A Minibinder Against a DUF4911 Domain Protein

A phenylalanine, flanked on its helix by other aromatic side chains, was the most distinctive residue of the site examined on this target, a DUF4911 domain-containing protein from a Deltaproteobacteria bacterium. All structures here were computed, and every verdict on binding reflects a prediction rather than a measured affinity.

Target sequence: MPPLRSVQMNPETFKMKKHYLYIDPREIYFLKFILEGYDGLGVINTIDREKGLIRVVVPECQTEVFEMLVSALSEELRLIPADVEEGEGEVTTN

Starting binder, 93 residues: MSKIEEAKKIFEEYGLPYSEEYLELGDEIYELAKKAPEKVKRNISRLGKYGKIILAGVYLSRKAFIAIISKRKISKEEAKELKKILKEILEEQ

Co-folded model of the target and the binder:
Amino acid sequence: MPPLRSVQMNPETFKMKKHYLYIDPREIYFLKFILEGYDGLGVINTIDREKGLIRVVVPECQTEVFEMLVSALSEELRLIPADVEEGEGEVTTN
Amino acid sequence: MSKIEEAKKIFEEYGLPYSEEYLELGDEIYELAKKAPEKVKRNISRLGKYGKIILAGVYLSRKAFIAIISKRKISKEEAKELKKILKEILEEQ
């Protein structure tokens, strides 16, 4: 379990946020590698491999770091926010 | 396993280009930026087009940061200039 003690959050609740993005499908593996290199930043799942639709689940307290990462890599990986309602974005494959 | 050997395996797995000098330059940039992430954040504009990637990289693992730098194909001259700027930032305030 990621250490989240540096975050001032209610111990009875811990909120995860889902971020849906389009990515160049050839770059999914690279983003997975990047996210695996940071404990607790996020979990990535592929929603639609052909369109490059992914979901990254990030702790709310890590949103700033995640947004910096997305901004830093957006041009190279062609990361674009996706307008997906939560129910529609459920993972069908990993 | 040494830092260099570990990095080579990762770069080969992901098809990323590398050289020993390039890996060493990337590692040096990471170590400098990691020392003071908040100073890097306050001075991000001085790092030019690499500022966002360096800042994001200090919150990642060393291997992930080096992989990002390698994918961007930062030049040796650019890497040396970034190290100079980072050293200046670290010495301020």

That residue, the target's Phe33, lay beside Tyr29, Phe30 and Ile34. Met68, Leu69, Ala72 and Leu73 continued the nonpolar surface, while Glu27 and Glu76 supplied negative charge. The binder met this site mainly with its first, fourth and fifth helices and the loop joining the latter two. All mutations were made in the binder, each variant being built on the running best, initially the starting design.

1. L55A shortened a leucine on the binder's fourth helix that lay against the target's Met68. If this mutation were made, binding would probably be greatly improved, and the variant became the running best. The alanine only grazed Met68, and the binder's Lys52 no longer rested on the target's Ser71. Lost contacts do not explain a gain, though a smaller side chain may have let the helix settle more comfortably.

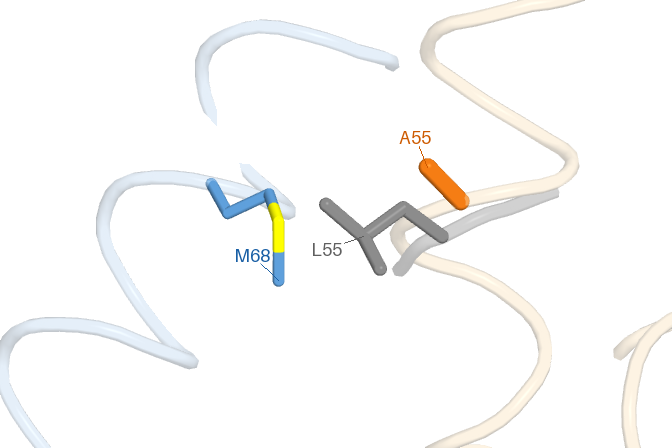
L55A beside the target's Met68, with the old side chain gray, the new one orange and target residues blue. In every panel, a dashed line is a polar contact in that particular model; some don't hold up in repeat predictions, and the text doesn't count them.

2. A56L/I68V enlarged an alanine that touched the target's Met68 and Leu69 and trimmed a fifth-helix isoleucine that touched its Phe30 and Ile34. Against the running best, predicted binding was much weaker. Leu56 kept the alanine's partners, while Val68 exchanged Phe30 for the target's Leu73. The binder's Ser61 gained a hydrogen bond to the backbone of target Gly37, but its Leu60 left Ile34 and Leu69, and its Ile53 left Leu73. Either mutation could have loosened the nonpolar packing.

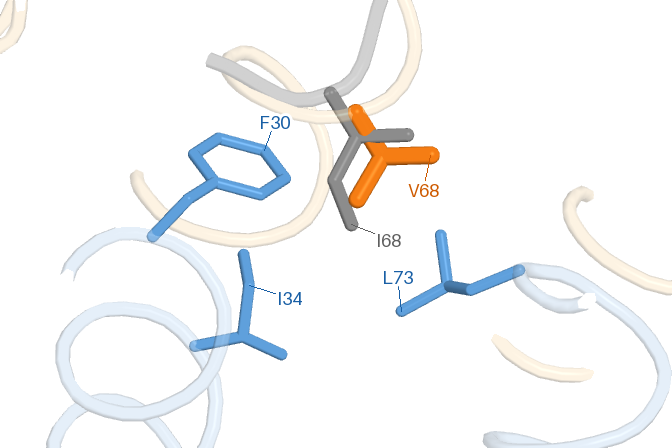
I68V with the target's Phe30, Ile34 and Leu73.

3. Y59I/I68Y replaced a loop tyrosine lying on the target's Val65 and Met68, together with the isoleucine that met its Phe30 and Ile34. Carrying both, the binder was predicted to be severely impaired relative to the running best. No reliable pose emerged, so the effects of removing one ring and adding another could not be separated.

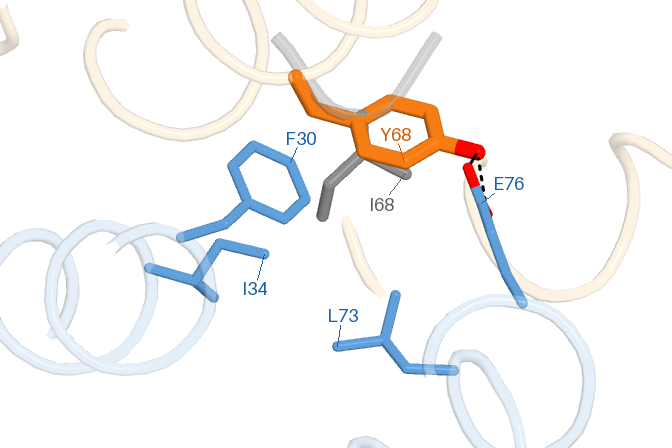
I68Y with the target's Phe30, Ile34, Leu73 and Glu76.

4. A56P put proline in place of the fourth-helix alanine that contacted the target's Met68 and Leu69. The computed verdict on this variant was detrimental. Pro56 retained only Met68, and the binder's Lys52 came away from the target's Ala72. Proline restricts the backbone and lacks an amide hydrogen, so it may have altered how the helix lay in this particular setting.

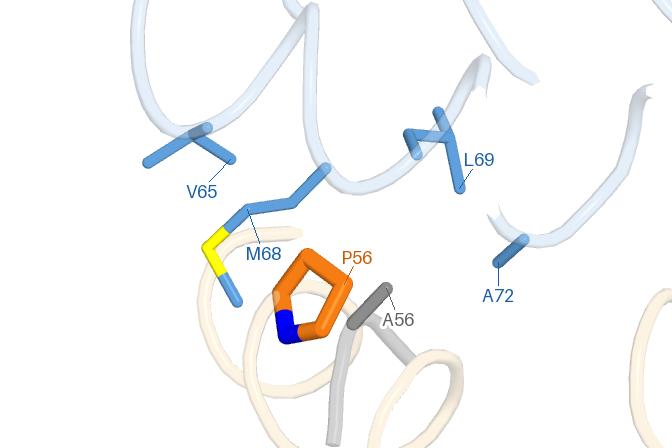
A56P with the target's Val65, Met68, Leu69 and Ala72.

5. Y14R/K71M changed a first-helix tyrosine resting on the target's Tyr29 and Phe33, and a fifth-helix lysine that formed a salt bridge with its Glu27 and lay along Phe30 and Glu76. For this variant, the modelled interface bound worse. The pose shifted, with Arg14 taking over the bridge to Glu27 and touching Phe30, and Met71 keeping Phe30 alone. The binder's Lys52 and Ile68 lost the target's Ala72 and Phe30, respectively. Relocating the positive charge apparently did not make up for the packing surrendered.

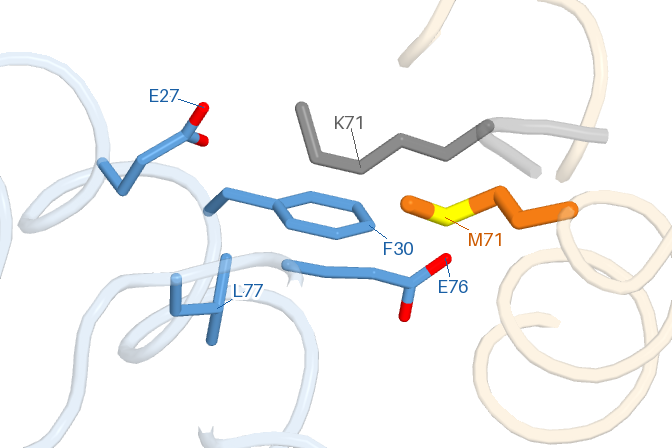
K71M with the target's Glu27, Phe30, Glu76 and Leu77.

6. Y59K/S61F altered two loop residues, the tyrosine over the target's Val65 and Met68 and a serine against its Gly37. Were both made, binding would be expected to suffer badly. The complex could not be modelled with confidence. A charge on a nonpolar patch and a bulky ring close to the target's backbone were both plausible liabilities.

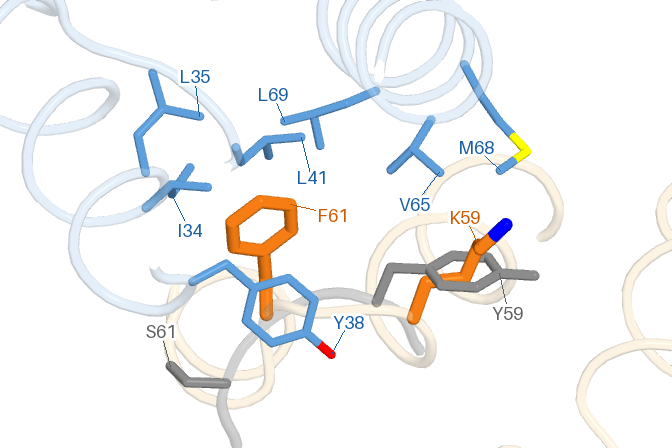
S61F and Y59K laid onto the earlier design's pose, near target residues including Ile34, Tyr38, Val65 and Met68.

7. L60M exchanged the loop leucine that contacted the target's Ile34 and Leu69 for methionine. Beside the running best, its predicted binding was far weaker, and its placement was uncertain. Methionine is similarly nonpolar but unbranched and more flexible, which suggested that this spot was sensitive to shape as well as hydrophobicity.

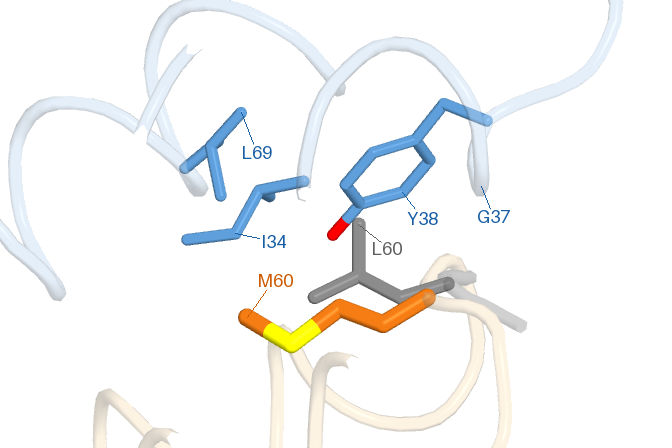
L60M with the target's Ile34, Gly37, Tyr38 and Leu69.

8. A64L enlarged a fifth-helix alanine that faced the target's Ile34. With this mutation, the binder was heavily impaired in computed binding, and no dependable arrangement of the two proteins was found. Where a methyl group already reaches the opposing surface, leucine probably has too little room.

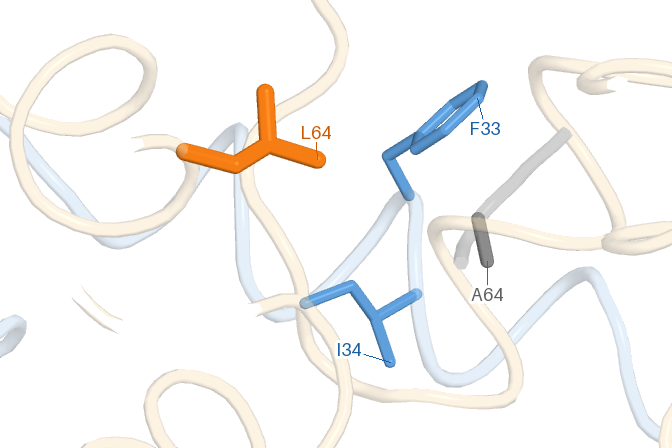
A64L laid onto the earlier design's pose, beside the target's Phe33 and Ile34.

9. I10T/I68T substituted threonine for two isoleucines, one on the first helix against the target's Phe33 and the other against its Phe30 and Ile34. The prediction judged the pair strongly detrimental. Thr10 still met Phe33, but Thr68 merely brushed Phe30, Ile34 and Leu73. Smaller, more polar side chains probably covered this hydrophobic surface poorly, although neither mutation was tried alone.

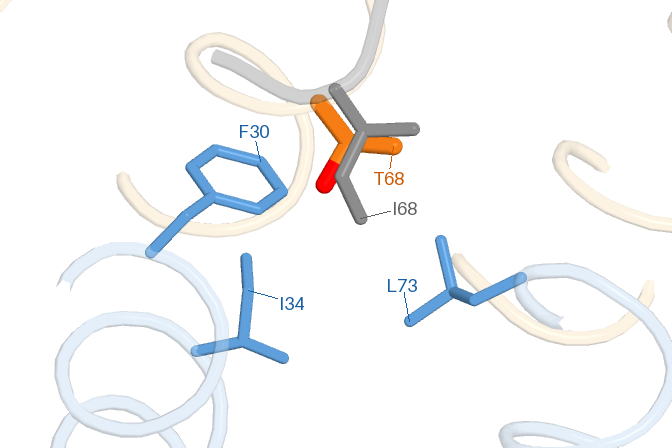
I68T with the target's Phe30, Ile34 and Leu73.

10. L16I/K52D changed a loop leucine touching the target's Phe30 and a fourth-helix lysine touching its Ala72. The resulting interface was predicted to bind far worse, with no trustworthy pose. Aspartate may have been repelled by the target's nearby Glu76, or isoleucine's earlier branching may have spoiled the fit against Phe30.

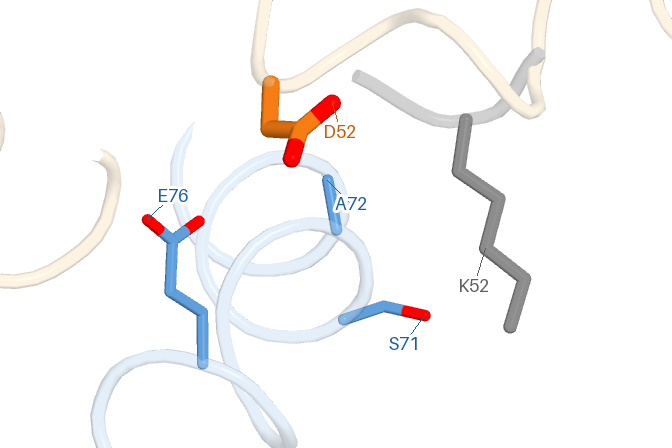
K52D laid onto the earlier design's pose, near the target's Ser71, Ala72 and Glu76.

11. Y59K/A67L replaced the tyrosine on the target's Val65 and Met68 and a fifth-helix alanine set against its Phe30 and Phe33. If these mutations were made, binding would probably be seriously compromised. The model settled on no convincing complex. Each variant lacking the binder's Tyr59 had fared badly, but always with a second mutation, and here leucine could also have crowded the two phenylalanines.

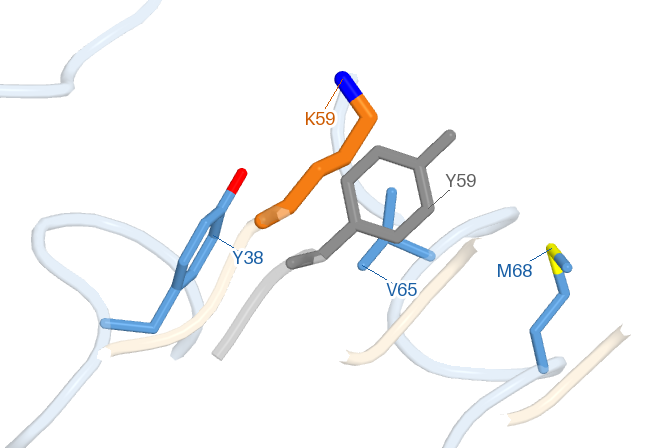
Y59K with the target's Tyr38, Val65 and Met68.

12. A55S/A67F added a hydroxyl to the alanine that grazed the target's Met68 and a ring to the alanine facing its Phe30 and Phe33. Compared with the running best, modelled binding was much weaker. Ser55 remained marginal to the interface, and Phe67 touched only Phe30. The binder's Tyr14 lost Phe33, and its Leu60 lost the target's Leu69. The added ring may have wedged the surfaces apart, though serine's share remained unknown.

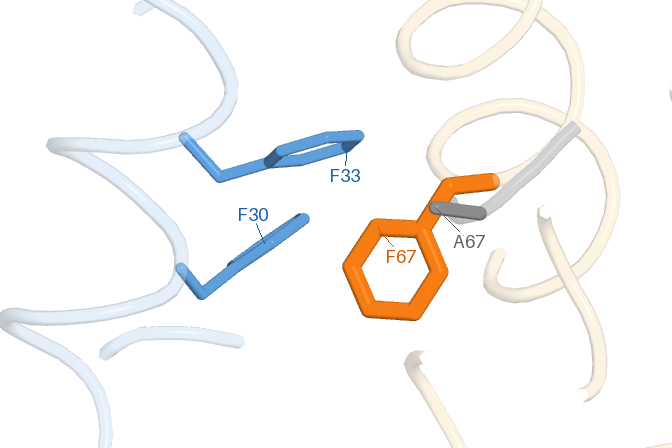
A67F with the target's Phe30 and Phe33.

13. A56V/S61T introduced beta-branched residues at the alanine on the target's Met68 and Leu69 and the serine on its Gly37. So altered, the binder fell far below the running best in predicted binding, and its position on the target was unresolved. Branching next to the backbone might have been hard to accommodate at either close contact.

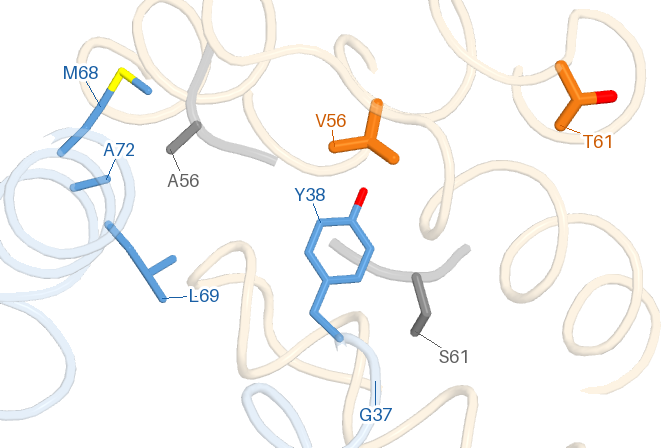
A56V and S61T laid onto the earlier design's pose, with the target's Gly37, Tyr38, Met68, Leu69 and Ala72.

14. I68Y, this time alone, replaced the isoleucine that met the target's Phe30 and Ile34. The computed verdict was strongly detrimental, and no pose could be assigned with assurance. Tyrosine was therefore enough to disrupt this version of the interface, perhaps because the surrounding residues, as then arranged, left no space for its ring.

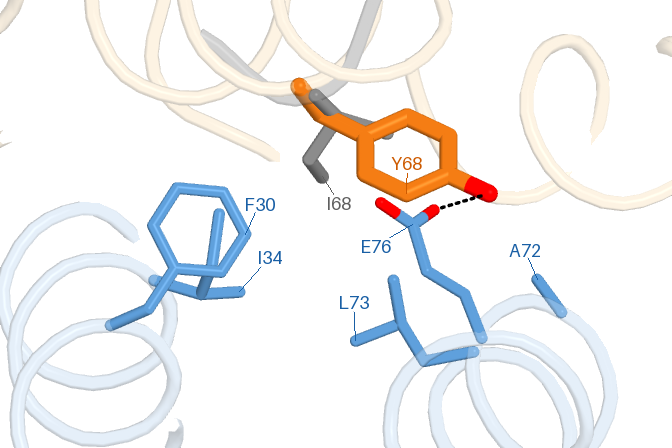
I68Y with the target's Phe30, Ile34, Ala72, Leu73 and Glu76.

15. L60E placed an acid where the binder's loop leucine contacted the target's Ile34 and Leu69. For this variant, the interface was expected to bind much worse, and the docking was unreliable. A carboxylate between those side chains would presumably give up its water without finding a polar partner.

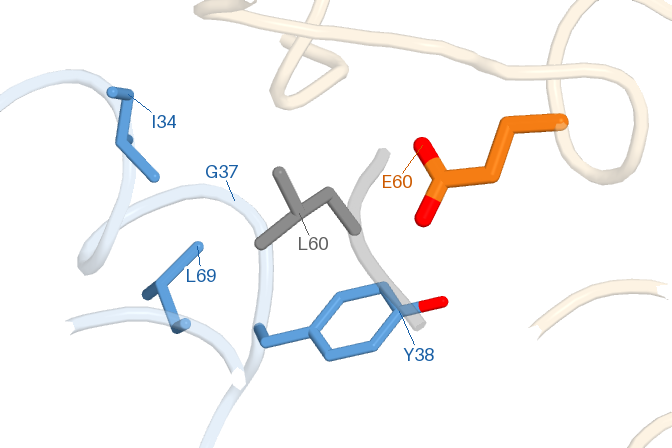
L60E laid onto the earlier design's pose, with the target's Ile34, Gly37, Tyr38 and Leu69.

16. K52Y/L60Y put tyrosines in place of the lysine on the target's Ala72 and the leucine on its Ile34 and Leu69. Making both would probably weaken binding greatly. No credible complex was obtained. The result agreed with a need for leucine's shape at binder position 60, although Tyr52 may have contributed.

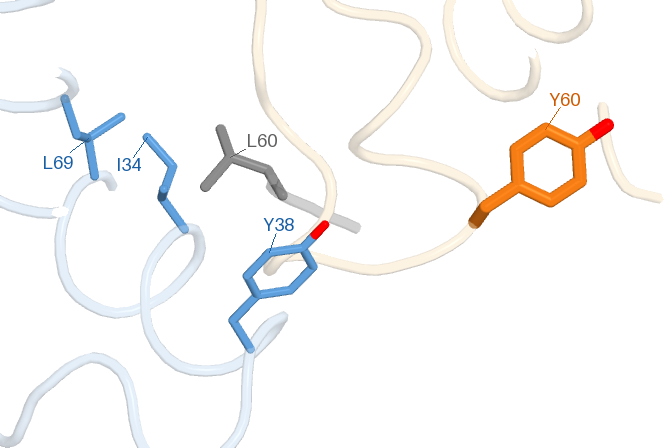
L60Y laid onto the earlier design's pose, with the target's Ile34, Tyr38 and Leu69.

17. A56P/K71R changed the alanine on the target's Met68 and Leu69 and the lysine that bridged to its Glu27 while lying along Phe30 and Glu76. Against the running best, predicted binding was stronger, and both mutations were carried forward alongside L55A. Pro56 held Met68 and Leu69, while Arg71 stayed on Phe30 and formed salt bridges with both Glu27 and Glu76. Since A56P alone had been unfavorable, arginine made the difference in the presence of proline, probably because its broad guanidinium group could span the two acids.

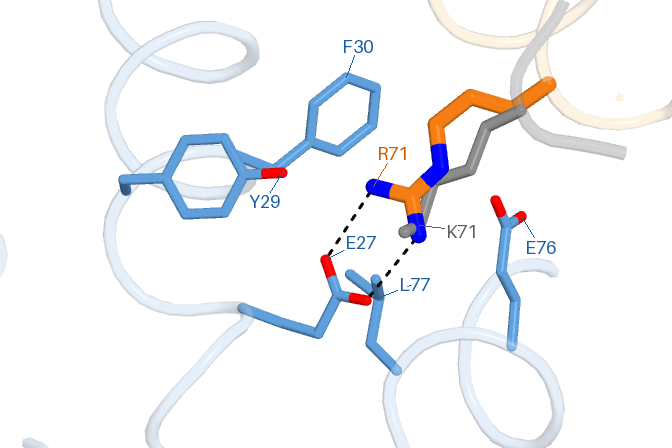
K71R with the target's Glu27, Tyr29, Phe30, Glu76 and Leu77.

18. I68Y/R72Y replaced the isoleucine on the target's Phe30 and Ile34, and a fifth-helix arginine that hydrogen-bonded to the backbone of target Ala72 and paired with Glu76. Carrying these, the binder was improved in predicted binding and became the running best. The pose shifted, placing Tyr68 on the target's Leu69 and Leu73, while Tyr72 preserved the backbone hydrogen bond and lay against Glu76. The binder's Phe11 reached Phe30, its Leu60 reached Gly37, and its Pro56 made a backbone hydrogen bond to the target's Tyr38. Its Leu16 left Tyr29, and its Lys41 lost both Met68 and a salt bridge with the target's Glu64. The new seating may have made room for the previously unfavorable Tyr68, but whether Tyr72, the inherited A56P/K71R or both enabled this was not established.

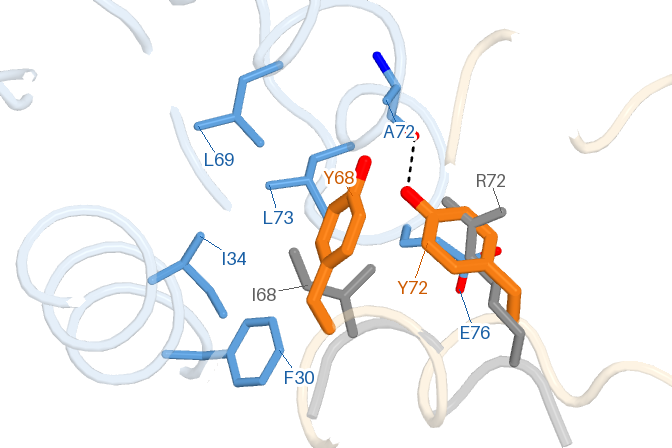
I68Y and R72Y with the target's Phe30, Ile34, Leu69, Ala72, Leu73 and Glu76.

19. P56F replaced the proline that rested on the target's Met68 and Leu69 and hydrogen-bonded through its backbone to Tyr38. The modelled effect was highly detrimental, leaving no well-defined pose. A phenyl ring was probably too large for a position that had accommodated alanine and, in suitable company, proline.

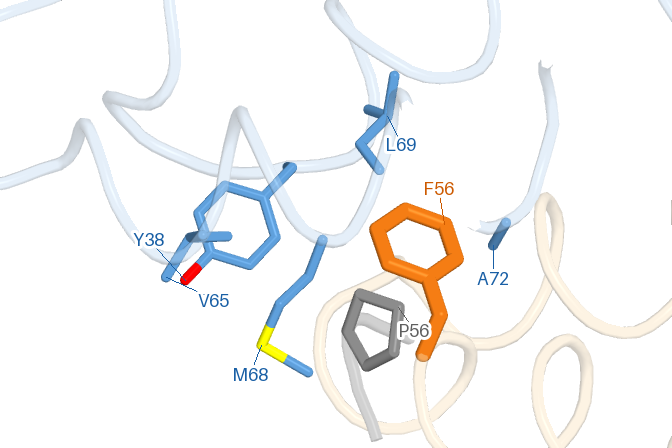
P56F with the target's Tyr38, Val65, Met68, Leu69 and Ala72.

The best design overall was variant 18, carrying L55A/A56P/I68Y/K71R/R72Y. Its interface was modelled with confidence, and its predicted binding was far better than that of the starting binder.

Final sequence: MSKIEEAKKIFEEYGLPYSEEYLELGDEIYELAKKAPEKVKRNISRLGKYGKIIAPGVYLSRKAFIAYISRYKISKEEAKELKKILKEILEEQ

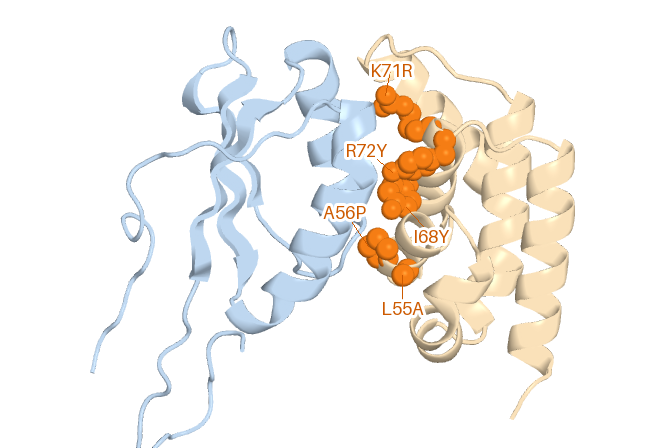
The whole final complex, with the target pale blue, the binder pale orange and side chains that differ from the start as orange spheres.

The predictions favored a closely fitted nonpolar face over the target's aromatic cluster. In the final design, the binder's Ile10, Phe11, Tyr14 and Leu16 covered Tyr29, Phe30 and Phe33, with its Ala64 and Ala67 also against Phe33. The binder's loop supplied Tyr59 against the target's Tyr38, Leu60 against Ile34, Gly37 and Tyr38, and Ser61 in a backbone hydrogen bond with Gly37. Near the target's Met68, compact residues were preferred at binder positions 55 and 56. Toward its acidic edge, the predictions favored arginine at binder position 71, paired with Glu27, and tyrosines at 68 and 72, the former on Leu69 and Leu73 and the latter by Ala72 and Glu76.

The predictions disfavored bulk at binder positions 56 and 64, every replacement tried for Leu60, and, on the evidence of paired mutations only, enlarging Ala67 or Ser61, removing Tyr59 or shrinking residue 68. Pro56 and Tyr68 were each unfavorable alone yet belonged to the best design, so the predictions supported them only together with their accompanying mutations.